# Side-chain swaps in a minibinder against a Ruminococcus sigma-24 subunit

The binder covers a mostly helical surface, mixing nonpolar and charged side chains, on the ECF-subfamily sigma-24 subunit of Ruminococcus RNA polymerase. All structures and binding effects here are computed rather than measured.

Target sequence: MTDEEILALMQQNDTSALDALMERYKTLVSFIISQSVRGSADIEEAVQDTFFKVWRNRSSIDTEKRSLKGYISMVARSCAEDKRRSTARHANTDDISEKENDLGIDIDYEDEAAKKVNMRIIAETIREMPSPEREIFIERYYFRLTIRDIAEKHNIKPKKAENILSRRKKKLGKELMKKGIILS

Starting binder, with two helices joined by a loop: MSEDEELEEKLQNYFQRAQELYESFLSRSESGGPLSEEQVEEVLDFMEEGAELWDELDEMFEQ

Here is the predicted structure of the unmutated complex.
């Protein structure tokens, strides 16, 4: 079933279109969400929220402005961000600077020059970090460990872990700008 | 199997492996110290694989 056929059926309120939409897009949606959400239960919940929102707003979808794929991808990224924020609060993190602790790896397609994060370049940059700073960076931003957990694992003071993370995040940002991945 | 179905299988496999990596790390995190060099390389290789799949996905689903 084509995207055009799926959309037409959805706009006619034919619920069989929802099954077709999920069959076609669940893997893409799951992949997008998994880039910023950890844990299978949280991922599944965000996937369900994505399809619910797409269905709810089906009459407003305008494929002359954005393909169905583009639209559902945008909704998936929004749901992933909502889930990430909710999970951070439920993990009881004292994180008033949650945005400061995020690498901003997800790309917003609103900016032509920064359409997606190149994970290859990020991985290369991380690989060049000296040990143990490389490990600390991965533990924080890929595995989302708290500063306290990281400090304990490395037998260092939390302030030292914070300083390392701040310095390396700033350096990564500069490298990404030099390679044209994010605009300043 | 069509090109779309092959890529979807790759993505599902990638997602399953990502989940296994995360769960393996969580299990070790409760009992262990810092990431090993082997684990670091596994994570970084996995990030590079994801970038390649993302590029394939972009090309296949953009019209």
């Amino acid at each position: 079933m084509t995207d055009e056929e799926i959309l037409a059926l959805m706009q006619q309120n034919d619920t069989s279109a929802l099954d077709a939409l999920m069959e076609r897009y669940k893997t893409l949606v799951s992949f997008i969400i998994s880039q910023s959400v950890r844990g299978s239960a949280d991922i599944e919940e965000a996937v369900q929220d994505t399809f619910f929102k797409v269905w709810r707003n089906r009459s407003s979808i305008d494929t002359e402005k954005r393909s169905l794929k583009g639209y559902i991808s945008m909704v998936a990224r929004s749901c992933a961000e909502d889930k990430r924020r909710s999970t951070a609060r439920h993990a009881n993190t004292d994180d008033i600077s949650e945005k400061e602790n995020d690498l901003g790896i997800d790309i917003d397609y609103e900016d032509e020059a920064a359409k997606k994060v190149n994970m290859r370049i990020i991985a290369e940059t991380i690989r060049e970090m000296p040990s143990p700073e490389r490990e600390i960076f991965i533990e924080r931003y890929y595995f989302r460990l708290t500063i306290r957990d990281i400090a304990e694992k490395h037998n260092i003071k939390p302030k030292k872990a914070e300083n390392i993370l701040s310095r390396r995040k700033k350096k990564l940002g500069k490298e990404l700008m030099k390679k044209g991945i994010i605009l300043s | 199997m069509s090109e779309d179905e092959e890529l979807e299988e790759k993505l599902q496999n990638y997602f399953q492996r990502a989940q296994e990596l995360y769960e393996s790390f969580l299990s070790r995190s409760e009992s262990g110290g810092p990431l090993s060099e082997e684990q670091v390389e596994e994570v970084l290789d996995f990030m590079e694989e994801g970038a390649e799949l993302w590029d394939e996905l972009d090309e296949m689903f953009e019209q």

Each trial alters the template, the best binder so far. Swapped residues belong to the binder, and their partners to the target.

## Trial 1: Phe25Ile and Gly33Glu

Phe25, in helix 1, rests against target Phe143 and Leu145, while the backbone of loop residue Gly33 hydrogen-bonds to target Lys153. Predicted binding falls sharply, so the template stays. Glu33 keeps that bond, but binder Gly32 loses its own, and Ile25 reaches only Phe143. Isoleucine may be too short to cover this nonpolar patch.

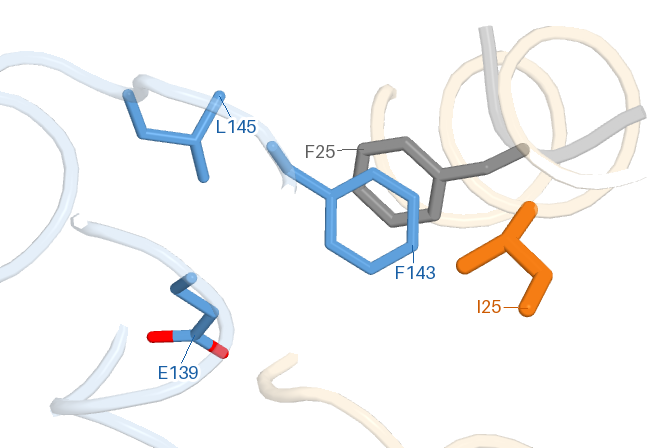
Phe25Ile near target Phe143 and Leu145, with the old side chain gray, the new one orange and target residues blue. Dashes in these pictures mark polar contacts in a single prediction; only those that persist from model to model count as bonds in the text.

## Trial 2: Leu11Met and Trp54Asn

Leu11, in helix 1, touches target Thr27 and Phe31; Trp54, in helix 2, touches Phe31, Ile32 and Lys116. The swaps are expected to strengthen binding, and both enter the template. Met11 contacts Leu28 and Phe31, and Asn54 hydrogen-bonds to Gln35. A small amide may suit this partly polar spot, although either swap could be responsible.

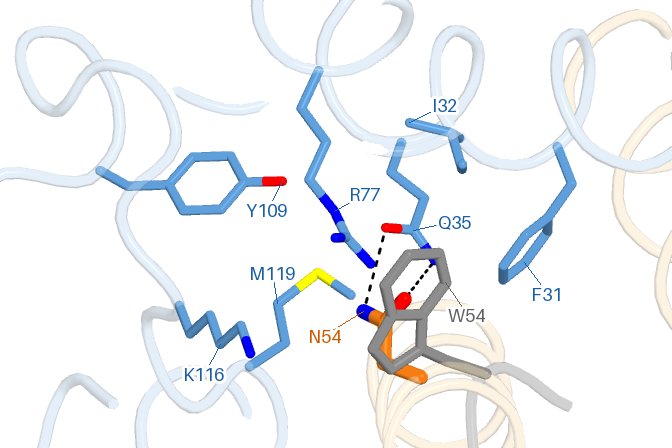
Trp54Asn near target Phe31, Gln35 and Lys116.

## Trial 3: Leu44Phe and Glu48Arg

In helix 2, Leu44 nestles among target Ala123, Ile126, Arg127 and Ile138, and Glu48 forms a salt bridge with Arg127. The pair is predicted to be very harmful and is discarded. Phe44 trades Ala123 for Arg134, Arg48 sits near Arg127, and binder Asp45 loses its bridge to that arginine. Charge repulsion is a likely contributor.

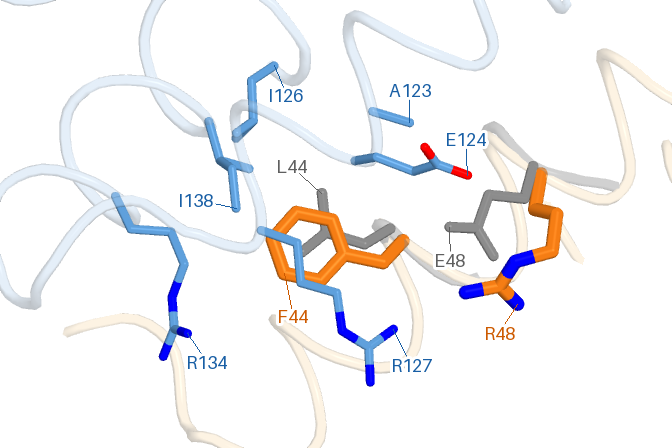
Leu44Phe and Glu48Arg near target Ile126, Arg127 and Ile138.

## Trial 4: Leu35Lys and Asp55Tyr

Loop residue Leu35 contacts target Glu135, Ile138, Glu139 and Phe143, with a backbone hydrogen bond to Glu139. Asp55, in helix 2, pairs with Arg120. With these swaps installed, the binder is expected to be far inferior. Tyr55 meets Glu112 and Ala113, while Lys35 makes no lasting contact. Despite the nearby glutamates, position 35 seems to need a nonpolar anchor.

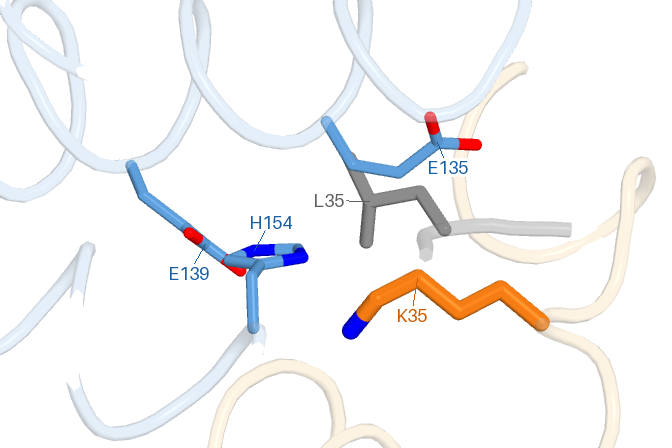
Leu35Lys near target Glu135 and Glu139, with the old binder superimposed on the new pose.

## Trial 5: Pro34Asp and Leu53Val

Loop residue Pro34 lies against target Lys153 and His154, and Leu53, in helix 2, against Phe31. The modelled variant seems no different as a binder, so the template stays. Val53 retains Phe31, while Asp34 only grazes its partners. A new bridge from binder Glu37 to target Arg134 may offset hydrogen bonds lost around the loop.

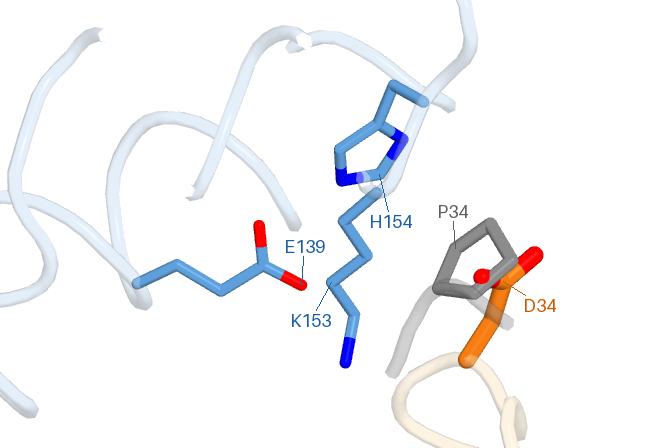
Pro34Asp near target Lys153 and His154.

## Trial 6: Glu8Asp and Leu35Phe

Glu8, in helix 1, touches target Thr27, and Leu35 spans Glu135, Ile138, Glu139 and Phe143. Calculations indicate that the swaps strongly disfavor complex formation. Asp8 hardly reaches Thr27, and Phe35 keeps only Phe143. The ring may be too bulky to seat the loop well.

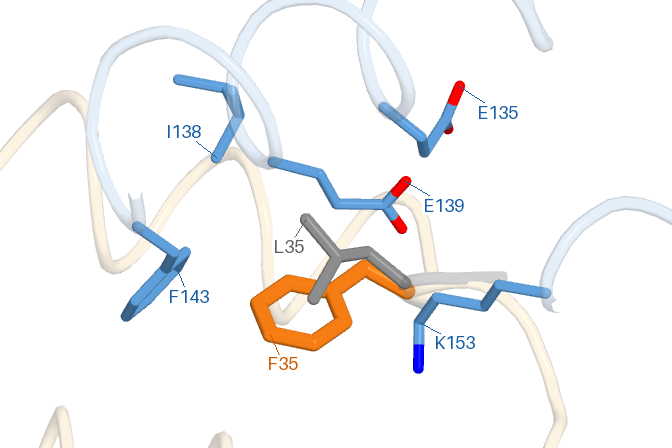
Leu35Phe near target Glu139 and Phe143.

## Trial 7: Ser29Asn and Phe61Asp

Ser29, in helix 1, hydrogen-bonds to target Lys153; Phe61, late in helix 2, touches Leu28, Lys69 and Ser73. Predicted binding rises, and both swaps are carried forward. Asn29 preserves the hydrogen bonding, and Asp61 forms a salt bridge with Lys69. That charge pairing plausibly helps, although its effect is not isolated.

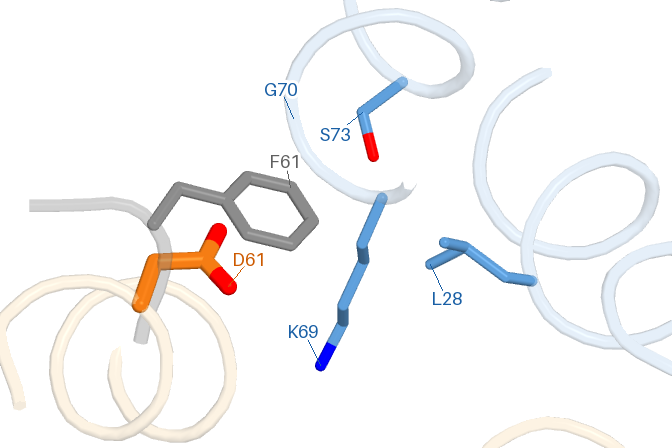
Phe61Asp near target Leu28, Lys69 and Ser73.

## Trial 8: Gly32Lys and Glu37Leu

Loop residue Gly32 only brushes target Lys153, as Glu37, in helix 2, does Arg134. The swaps are expected to leave binding about unchanged and are not adopted. Both replacements stay equally peripheral, which probably explains the tolerance.

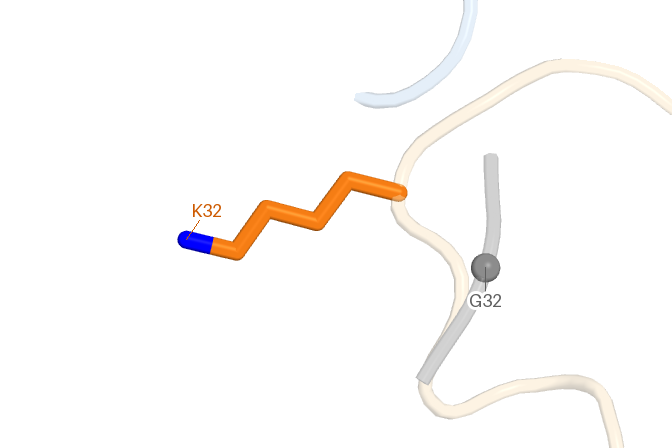
Gly32Lys, with the old binder superimposed on the new pose and no target residue close enough to draw.

## Trial 9: Phe15Trp and Phe25Met

In helix 1, Phe15 contacts target Ser30, Ser34 and Ile43, and Phe25 covers Phe143 and Leu145. The pair is predicted to be harmful. Met25 keeps both partners, but Trp15 retains only Ser30. The larger ring may fit poorly, and methionine may be an imperfect substitute for a flat aromatic face.

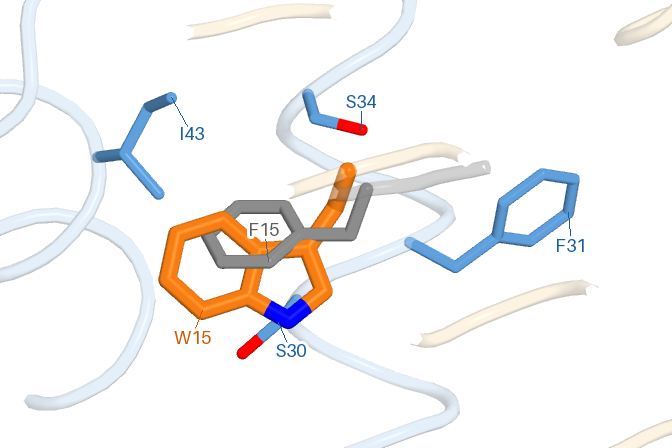
Phe15Trp near target Ser30, Ser34 and Ile43.

## Trial 10: Asp45Asn and Asp55Gln

These helix 2 aspartates form salt bridges, Asp45 with target Arg127 and Asp55 with Arg120. With the amides installed, the binder is expected to be roughly equivalent, and the template stays. Both bridges fade to glancing contacts, suggesting that they contribute little. Binder Glu41 and Glu48 may suffice for Arg127.

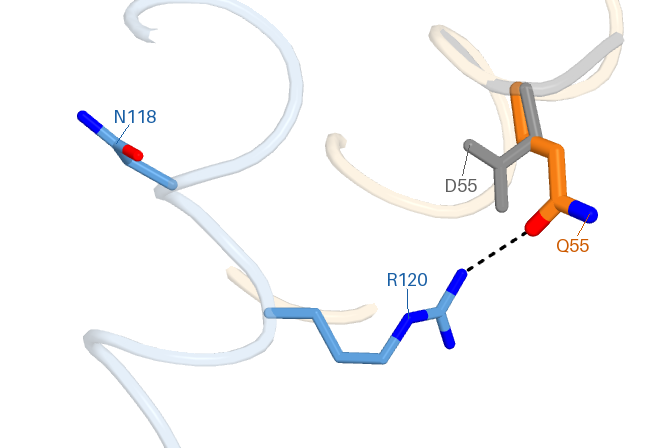
Asp55Gln near target Asn118 and Arg120.

## Trial 11: Leu35Lys and Asp61Tyr

Leu35 holds the loop against the target patch around Ile138 and Phe143, and Asp61 pairs with Lys69. The modelled variant appears to be a much weaker binder. Its placement is too uncertain to assign contacts, but removing both a nonpolar anchor and a charge pair could explain the result.

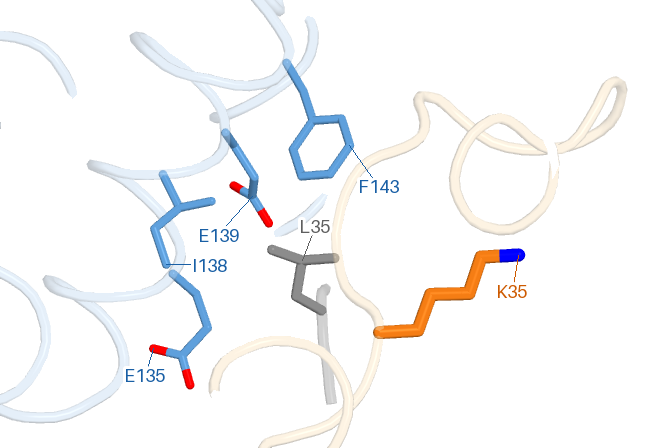
Leu35Lys near target Glu135, Ile138, Glu139 and Phe143.

## Trial 12: Met11Trp and Glu41Trp

Met11 touches target Thr27, Leu28 and Phe31, while Glu41, in helix 2, pairs with Arg127. Calculations indicate that the swaps heavily disfavor complex formation. No reliable binding arrangement emerges, so crowding by the tryptophans and the lost charge remain conjectural causes.

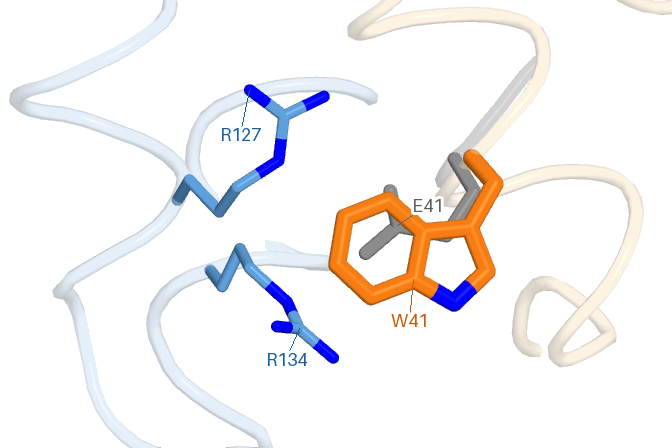
Glu41Trp near target Arg127 and Arg134, with the variant superimposed on the earlier design's pose.

## Trial 13: Leu21Ile and Leu35Phe

Leu21, in helix 1, leans on target Tyr142, and Leu35 spans Glu135, Ile138, Glu139 and Phe143. Predicted binding falls. Ile21 shifts to Phe143, which binder Tyr22 no longer touches. Phe35 keeps the backbone bond to Glu139 but loses Glu135 and Ile138, again suggesting an awkward fit for a ring.

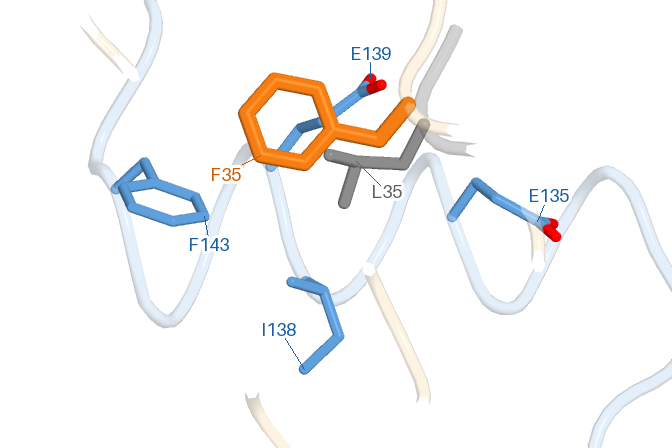
Leu35Phe near target Glu135, Ile138, Glu139 and Phe143.

## Trial 14: Leu35Val and Val43Ala

Leu35 and helix 2 residue Val43 both touch target Ile138 and Phe143, and Val43 also meets Tyr142. The swaps are expected to strengthen binding, and both join the template. Val35 gives up only Ile138, and Ala43 keeps all its partners. Binder Leu21 gains Phe143 and Glu41 gains a bridge to Arg134, so the smaller side chains may together let the helices settle closer to the target.

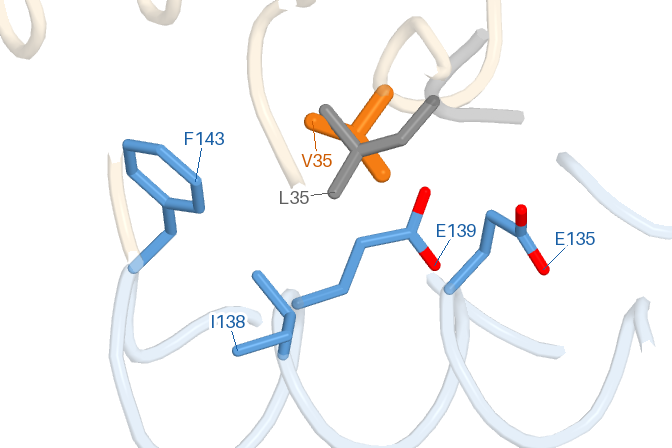
Leu35Val near target Glu135, Ile138, Glu139 and Phe143.

## Trial 15: Phe25Leu and Leu53Phe

Phe25 covers target Phe143 and Leu145, and Leu53 touches Phe31. The pair is predicted to be very harmful. The binder cannot be placed with confidence, so contacts offer no explanation. Every replacement of Phe25 has accompanied a predicted loss, though always with a second swap.

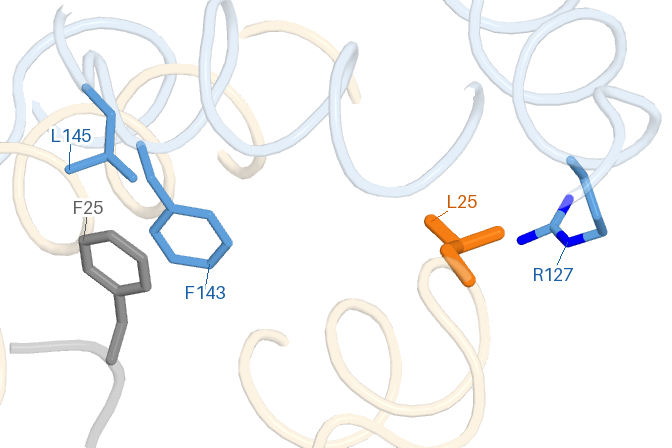
Phe25Leu near target Phe143 and Leu145, with the variant superimposed on the earlier design's pose.

## Trial 16: Gln12Thr and Ala43Ile

Gln12, in helix 1, skims target Thr27, while Ala43 faces Ile138, Tyr142 and Phe143. With these swaps installed, the binder is expected to be far inferior. Both positions keep their partners, but binder Leu21 loses Tyr142 and Phe143. Isoleucine may act as a wedge, lifting helix 1 away.

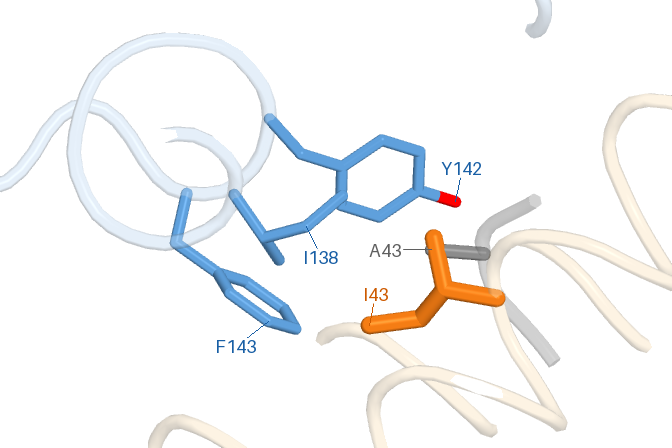
Ala43Ile near target Ile138, Tyr142 and Phe143.

## Trial 17: Ala43Tyr and Asp58Glu

Ala43 faces target Ile138, Tyr142 and Phe143; Asp58, in helix 2, pairs with Lys116 near the like-charged Glu112. The modelled variant seems a much weaker binder. Glu58 keeps the bridge, but Tyr43 loses Phe143, and binder Leu21 again leaves both aromatic partners. Excess bulk at position 43 is the likelier cause.

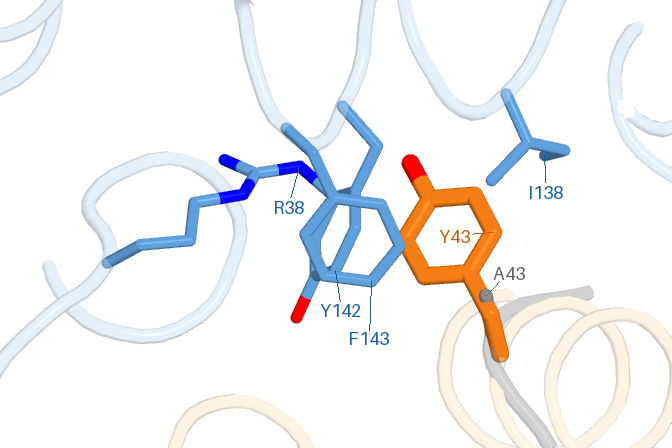
Ala43Tyr near target Ile138, Tyr142 and Phe143.

## Trial 18: Leu21Arg and Tyr22Met

In helix 1, Leu21 contacts target Tyr142 and Phe143, and Tyr22 contacts Arg38, Gly39 and Phe143. Calculations indicate that the swaps strongly disfavor complex formation. Arg21 hydrogen-bonds to Tyr142 but abandons the nonpolar packing, and Met22 loses Gly39. A charged group probably suits this aromatic patch poorly.

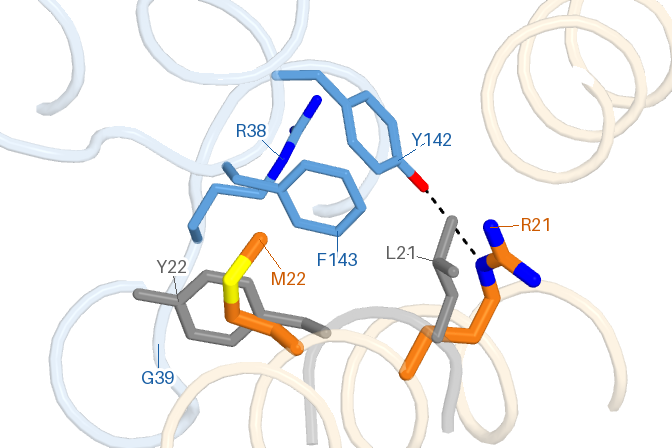
Leu21Arg and Tyr22Met near target Arg38, Tyr142 and Phe143.

## Final design

The best design comes from trial 14 and carries Leu11Met, Ser29Asn, Leu35Val, Val43Ala, Trp54Asn and Phe61Asp. Its interface is confidently modelled, and its predicted binding far exceeds that of the starting binder.

Final sequence: MSEDEELEEKMQNYFQRAQELYESFLSRNESGGPVSEEQVEEALDFMEEGAELNDELDEMDEQ

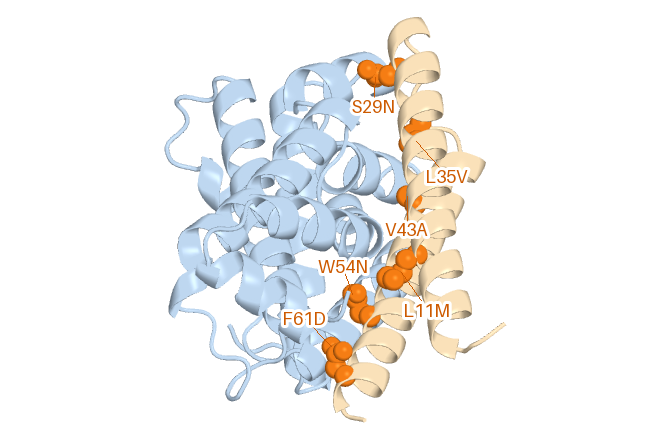
The final complex, with the target pale blue, the binder pale orange and side chains that differ from the start as orange spheres.

## What the target wants

Because the swaps come in pairs, single-position preferences are inferences. The predictions favor closely fitted nonpolar groups around target Ile138, Tyr142 and Phe143: binder Leu21, aromatic Tyr22 and Phe25, compact Val35 and small Ala43, with Leu44 alongside. Around target Phe31, they favor flexible Met11, Phe15 and an Asn54 that hydrogen-bonds to Gln35.

They also favor acids at binder positions 41 and 48 facing target Arg127 and at 61 facing Lys69, with a hydrogen-bonding side chain at 29 for Lys153. Binder positions 32, 34, 37, 45 and 55 tolerate some change. The features to avoid are positive charge at 21, 35 or 48, rings at 35, large side chains at 43, and tryptophan at 11, 15 or 41.